Designing a minibinder against a putative 4-hydroxy-4-methyl-2-oxoglutarate aldolase

The target was a putative bacterial 4-hydroxy-4-methyl-2-oxoglutarate aldolase.

Target sequence: MKKIINPRPQIDEAKIKPFRDMADVLSLSCVVGDAMQRNQVMRHDMKPKAANKKIIGPAITVKLTAGDIVDCLEVFEVVKPGDVIVIDAFGETETSIWGGLMSGLARNAGVAGAVIDGSCRDTDESRMLDFPITAKVSSPRAAHTAYSGRKEPIEINVPISCGGVIVHPGDLIVADEIGVAVVPYDRLEEVYALAREQADKEIATREEILKGATVEELLRKFGRI

Starting binder: RKLTAADFDRAEAIEGREGAEYLFETLVGAGGDVSEEEFEESLARYARIFARVMKLKRDREAQ

Predicted starting complex, target first:
């Protein structure tokens, strides 16, 4: 069966960890998207389908062929704990390319979650495993798993399209209940600084609102600056 | 050749039941007839993948 497995990119975990430390920031995908001037945000239909927790980590990319998941398991040759498996399944909404077995293996490998430009199934099983999946839809229809007559290879760790965004291996995924933001690896430090600044300002503003601050007081404290 | 219950038992002994089921679903879709080489190659591949996943799990649990 045809496949191409590129090595895991070199990833400086010191650049990733600051974003993981933002896991409790409300509307994190929005904050990160704002830091990139609203760019690098996946289409609105990329939504959580399983466990209710955020997905934050570097992308390990998979480019499938239509309706074929044979050799998708080869992604486990290259993942490390904290990675995010990101799959280009061509936006196929009727045939699922991720099920309960994949979630079990991914969780055991320490994968932070999966982001699928396509369909998934067994979302109840994945939720029981506390494994988060973001996808376009869910469908009970399985993909062909047992045989592939494909002439084109599936490819691991290549640039892919996912939810209308180009994702390179090693790019940071930030997925929450709202959506998915993708931070290019070479912009991690820049985007973190901007996102951290915005998050801090929003936290301070929210605290003042909860204390009953008036619009005038908020403008004086935060808005004249 | 056609896959047998003995083939399943052998795969289960190496990969556990989930791995054996996945292997058999994969090979049955190939028309139910596989060469000995194809069977052995598939078994070795899935055994390697499952072993790596379990190693990653054990390494995290030891921390």
């Amino acid at each position: 069966m045809k496949k191409i497995i590129n090595p895991r990119p070199q990833i400086d975990e010191a650049k990733i960890k600051p974003f993981r430390d933002m896991a409790d920031v409300l509307s994190l995908s929005c904050v990160v998207g704002d830091a990139m001037q609203r760019n690098q945000v996946m289409r609105h239909d990329m939504k959580p389908k399983a466990a209710n927790k955020k997905i934050i980590g570097p992308a390990i990319t998979v480019k499938l062929t239509a309706g074929d998941i044979v050799d998708c398991l080869e992604v486990f040759e290259v993942v490390k704990p904290g990675d995010v498996i990101v799959i280009d399944a061509f936006g196929e909404t009727e045939t699922s390319i991720w099920g309960g077995l994949m979630s079990g293996l991914a969780r055991n490998a320490g994968v932070a979650g999966a982001v699928i430009d396509g369909s998934c199934r067994d979302t109840d099983e994945s939720r029981m495993l506390d494994f988060p999946i973001t996808a376009k839809v869910s469908s009970p229809r399985a993909a062909h798993t047992a045989y592939s007559g494909r002439k084109e290879p599936i490819e691991i760790n290549v640039p892919i399209s996912c939810g209308g965004v180009i994702v390179h291996p090693g790019d940071l995924i930030v997925a929450d209940e709202i959506g998915v933001a993708v931070v290019p690896y070479d912009r991690l430090e820049e985007v973190y600084a901007l996102a951290r600044e915005q998050a801090d300002k929003e936290i301070a503003t929210r605290e003042e609102i909860l204390k009953g601050a008036t619009v005038e007081e908020l403008l004086r404290k935060f808005g004249r600056i | 050749r056609k896959l047998t219950a003995a083939d399943f038992d052998r795969a289960e002994a190496i990969e556990g039941r989930e791995g054996a089921e996945y292997l058999f679903e994969t090979l049955v879709g190939a028309g139910g007839d596989v060469s000995e080489e194809e069977f052995e190659e598939s078994l070795a591949r899935y055994a390697r993948i499952f072993a790596r996943v379990m190693k990653l799990k054990r390494d995290r649990e030891a921390q």

All structures and binding outcomes here were computed predictions, not measurements.

1. With V53->W, in the binder's third helix, the modelled interface deteriorated sharply. The valine had nestled among target F76, L105, N108 and A109. Tryptophan was probably too large for that space, although the mutant could not be placed reliably enough to show a clash. The starting design remained the running best.

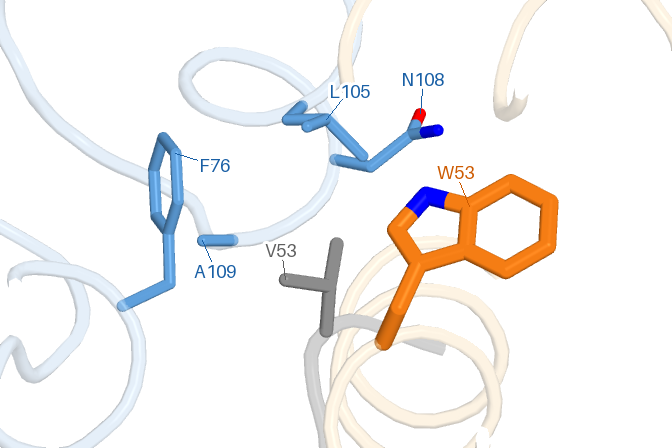
V53->W overlaid on the earlier pose, with the old side chain gray, the new one orange, and target F76, L105, N108 and A109 blue. Only one of the repeated predictions is pictured each time, with dashes for its possible hydrogen bonds; some don't hold up in repeat predictions, and the text doesn't count them.

2. R45->V + I49->G + V53->L, all in helix 3, gave a large predicted loss. Binder R45 had formed a salt bridge with target E74, while I49 had lain against target L73, E74, F76 and E77. No dependable pose emerged. The missing charge, glycine's lack of a side chain and the extra bulk at position 53 were all plausible causes.

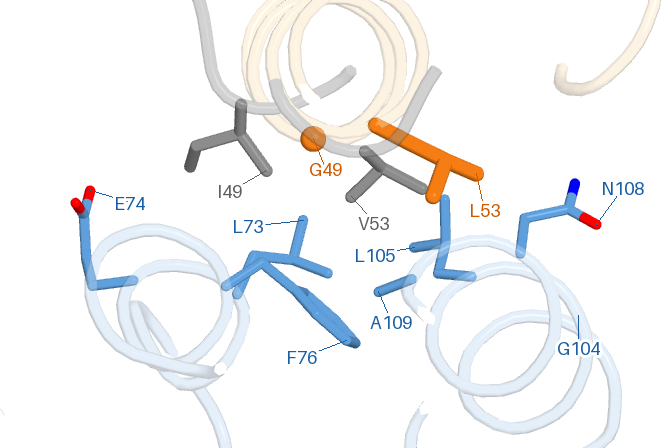
V53->L and I49->G beside target L73, E74, F76, G104, L105, N108 and A109.

3. Predicted affinity was much lower for T26->V + G29->L + R52->I. In helix 2, T26 had rested on target A146 and G29 had grazed it. In helix 3, R52 had hydrogen-bonded to the backbone of target F76, E77 and V79. An isoleucine side chain cannot make those bonds, which may explain the uncertain docking, but the other edits could have contributed.

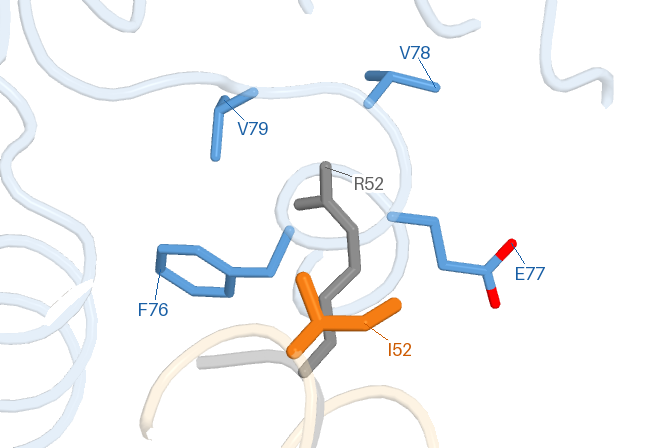
R52->I with target F76, E77, V78 and V79.

4. The helix 3 mutant I49->F + V53->F + K57->Y was far inferior by the score and had no convincing placement. Binder I49 and V53 had both touched target F76, so two new rings may have crowded that patch. K57 had sat farther along, against target N108.

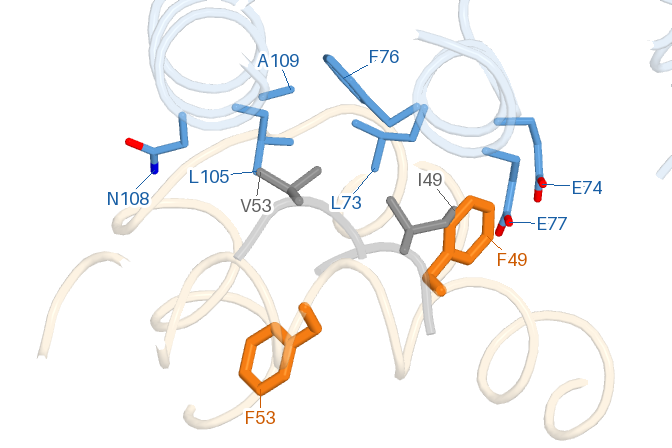
I49->F and V53->F on the earlier pose, near target L73, F76, L105 and A109.

5. K57->Y alone left predicted affinity about the same and was not kept. Like lysine, tyrosine leaned on target N108 and made a backbone-to-backbone hydrogen bond with it, which requires no particular side chain. This pointed to one or both phenylalanines as the problem in mutant 4.

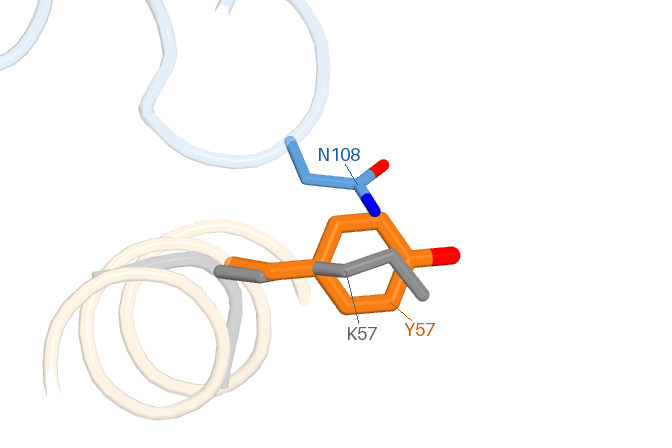
K57->Y next to target N108.

6. L27->R + R48->L + R52->Y was predicted to weaken binding greatly. L27, in helix 2, had only brushed target A146, but R48, in helix 3, had formed salt bridges with target E74 and E77. Removing both R48 and R52 plausibly cost the binder its match to this acidic patch and the nearby backbone. There was no trustworthy pose to confirm that.

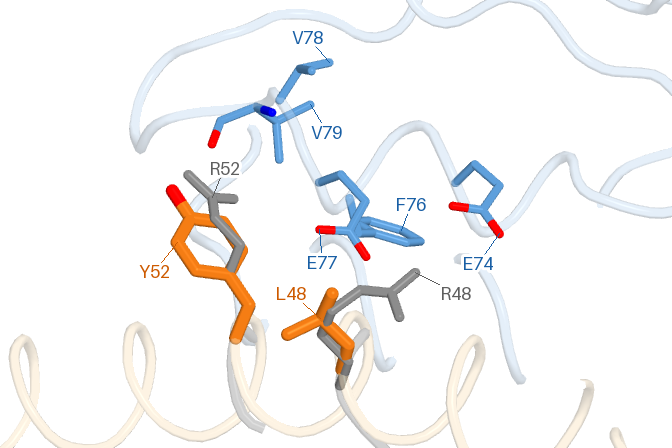
R52->Y and R48->L on the earlier pose, with target E74, F76, E77, V78 and V79.

7. T26->Q + A30->Y + I49->L came out about level by the score, and the running best stood. The binder shifted: Q26 met target L101 in place of A146, and Y30, also in helix 2, settled on target T145. L49 held target L73, F76 and E77, but neither it nor binder R45 packed against E74 any longer. Leucine thus seemed tolerable at 49, at least in this company.

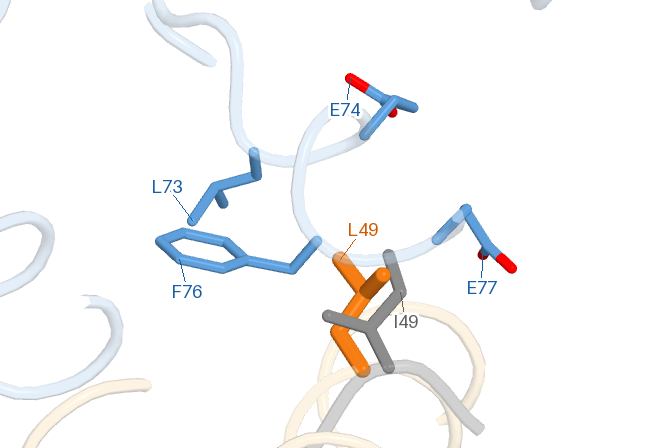
I49->L among target L73, E74, F76 and E77.

8. R60->S, near the end of helix 3, made little difference to predicted binding and was not adopted. Arginine had contacted target P81 and G110 and hydrogen-bonded to the backbone of target R107, N108 and A109, whereas serine made no lasting contact. That extensive network was apparently dispensable.

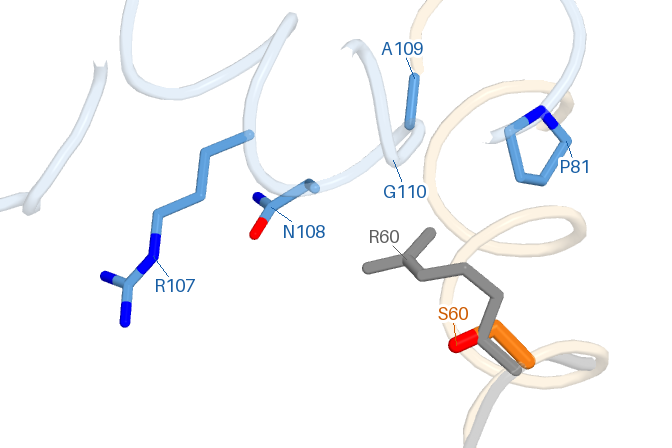
R60->S with target P81, R107, N108, A109 and G110.

9. I49->N brought a large predicted loss, leaving the binder without a well-defined pose. Asparagine is close to isoleucine in size but polar. The likely cost was the hydrophobic contact with target L73 and F76, which leucine had preserved.

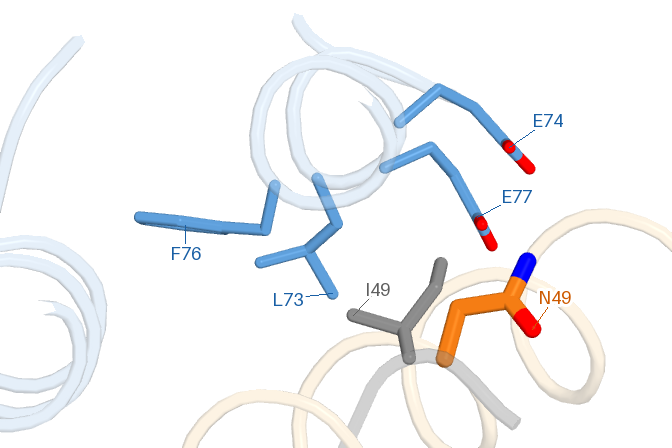
I49->N on the earlier pose, facing target L73, E74, F76 and E77.

10. The modelled interface deteriorated badly with R52->S + V53->A + R60->Y, and no reliable complex was obtained. Serine was probably too short to reach the target backbone as R52 had, and alanine would fill less of the space between target F76 and L105. Since R60 had proved dispensable, these were the likelier culprits, though tyrosine at 60 was never tested alone.

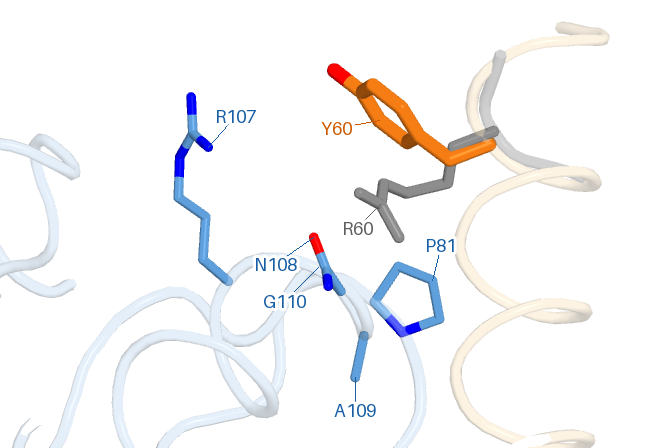
R60->Y on the earlier pose, near target P81 and R107 through G110.

11. For I49->E, predicted affinity was far lower, and the binding mode was unresolved. In the old pose, glutamate would have put a charge against hydrophobic target L73 and F76, beside the like charges of E74 and E77. Together with mutant 9, this argued for a nonpolar residue at 49.

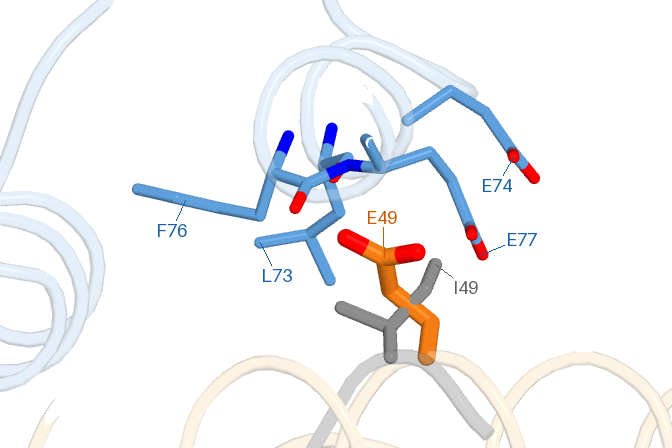
I49->E on the earlier pose, with target L73, E74, F76 and E77.

12. R48->Q + K57->R + R60->L was inferior by the score. Q48 lost the salt bridges to target E74 and E77, and binder I49 slipped off E77. R57 added a hydrogen bond to target N108, while L60 retained only target P81. Because positions 57 and 60 had tolerated other single edits, the lost charge at 48 was the leading suspect.

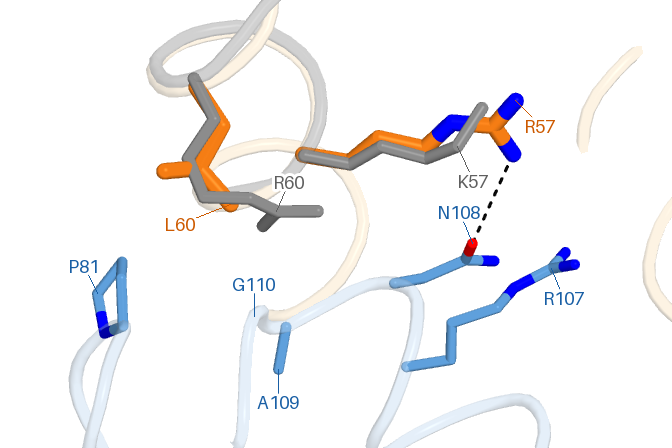
R60->L and K57->R beside target P81 and R107 through G110.

13. E25->R, in helix 2, was predicted to strengthen binding and became the running best. Glutamate had only skimmed target T145. Arginine lay near target R121, a like charge, and elsewhere binder R52 gained contact with target V78. These contacts did not clearly explain the gain.

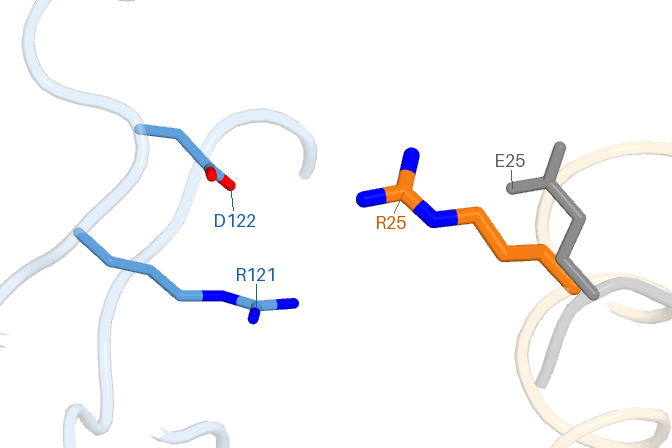
E25->R near target R121 and D122, with the old binder laid onto the new pose.

14. With E15->M + Y22->N + R25->E, the modelled interface improved, and all three edits were carried forward, undoing the previous one. Position 15, in helix 1, had no stable target contact before or after. N22, in helix 2, touched target L101 as tyrosine had. Restoring E25 removed the like-charge pairing with target R121, while binder I49 lost contact with target E77. The cause remained unclear, especially as the opposite edit at 25 had just helped.

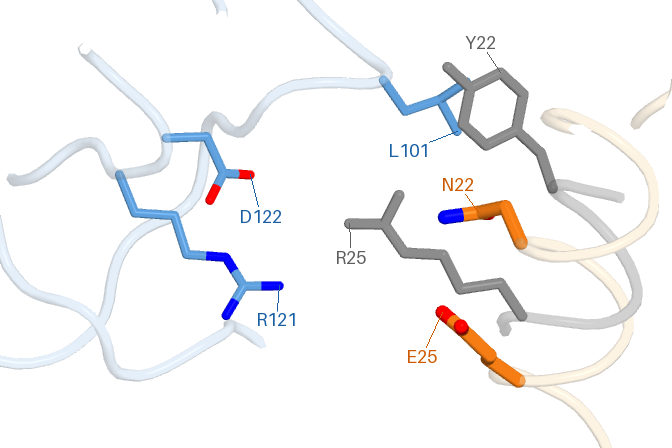
Y22->N and R25->E with target L101, R121 and D122.

15. R48->Q + I49->L + L56->I produced a predicted loss and was dropped. L49 added contact with target E77, and I56, in helix 3, reached target P81 as well as A109. However, Q48 gave up the salt bridge to target E77, binder R45 left target L73, and binder R60 lost its hydrogen bond to the A109 backbone. R48->Q had now appeared in two losing mutants, which implicated it without isolating it.

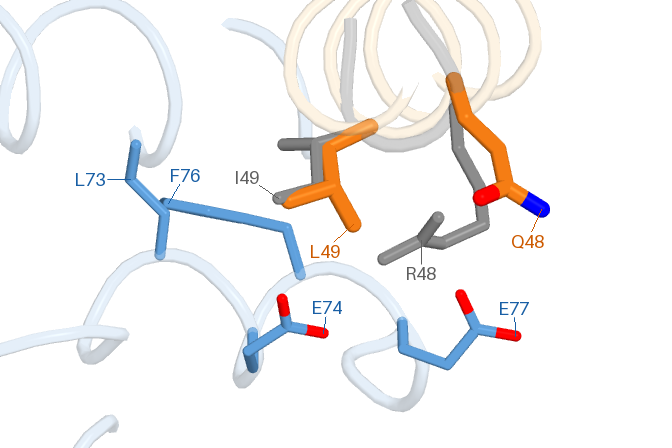
I49->L and R48->Q against target L73, E74, F76 and E77.

16. I49->R + F50->G + R60->F was far inferior by the score, with no credible docking. Arginine put a charge where isoleucine had met target L73 and F76. Glycine removed the ring that had covered target L101 and L105, and may have loosened helix 3. Either seemed a likelier cause than the edit at 60.

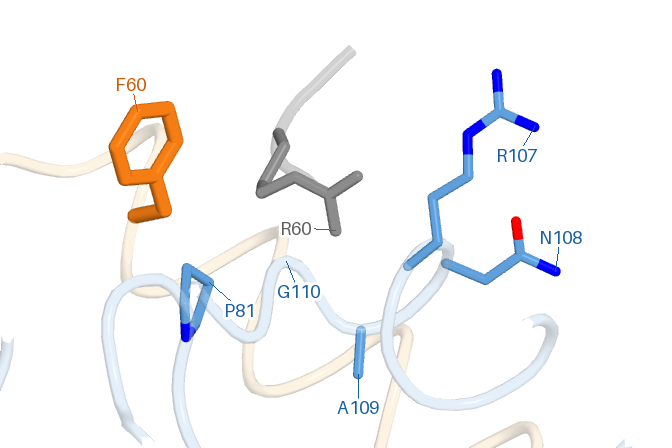
R60->F on the earlier pose, beside target P81 and R107 through G110.

17. E25->R + T26->F + Y46->F gave a large predicted gain and became the running best. This time R25 lay along target G100 and L101 and formed salt bridges with target D122 and E125. Where threonine had touched only target T145, F26 also reached D71, L73 and L101. F46, in helix 3, kept target L73 and added L101. Binder E18 gained a hydrogen bond to target N108, while binder F50 lost target L101 and L105. The two rings plausibly formed a hydrophobic cluster that helped seat the arginine, though no edit could be credited alone.

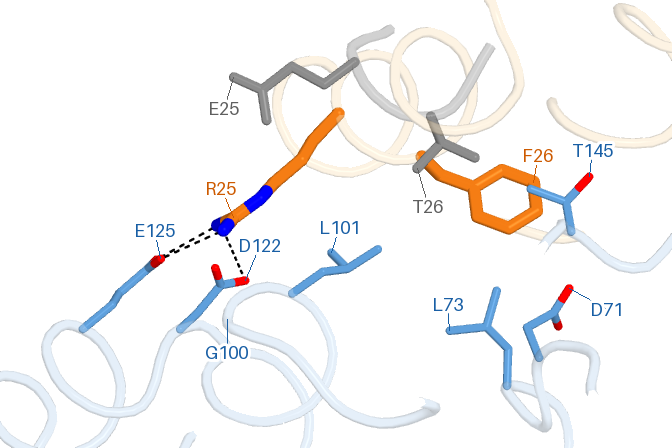
T26->F and E25->R with target D71, L73, G100, L101, D122, E125 and T145, the old binder laid onto the new pose.

18. Predicted affinity was lower with E12->Y + R25->E + S42->T, so none was kept. Y12, in helix 1, made no persistent contact, and T42, in helix 3, only grazed target Y147. E25 lost all of arginine's contacts, including both salt bridges. Binder E18 also lost its bond to target N108, and binder F26 came off target L101. The charge reversal near target D122 and E125 was the probable cause. In mutant 14, the same edit had had no salt bridges to break.

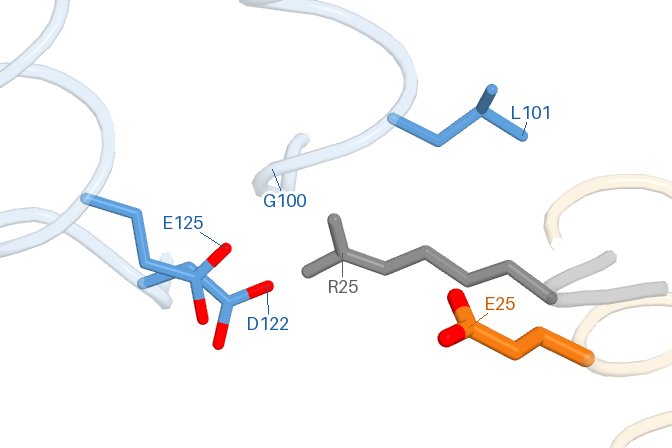
R25->E with target G100, L101, D122 and E125.

The best design overall was mutant 17, which differed from the start by E15->M + Y22->N + E25->R + T26->F + Y46->F. It was far superior by the score, and its interface was modelled with confidence.

Final binder: RKLTAADFDRAEAIMGREGAENLFRFLVGAGGDVSEEEFEESLARFARIFARVMKLKRDREAQ

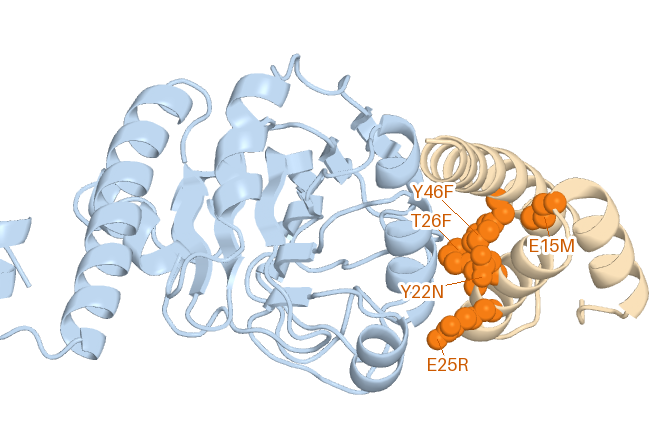
The whole final complex, with the target pale blue, the binder pale orange and the side chains that differ from the start as orange spheres.

The predictions favored a binder that engaged this target with two helices. On helix 3, they called for medium-sized aliphatic side chains: I49 against target L73 and F76, and V53 against target F76, L105 and A109. Arginines flanked these, with R45 pairing with target D71 and E74, R48 pairing with target E77, and R52 bonding to the target backbone, although their value was inferred only from combined edits. Around target L73 and L101, the favored combination was phenylalanine at binder positions 26 and 46, plus an arginine at 25 reaching target D122 and E125. Binder positions 57 and 60 were more forgiving.

The clearest things to avoid were a polar or charged residue at 49 and a very bulky one at 53. Combinations that removed R48 or R52, or put glycine into the contact face of helix 3, were also consistently predicted to weaken binding.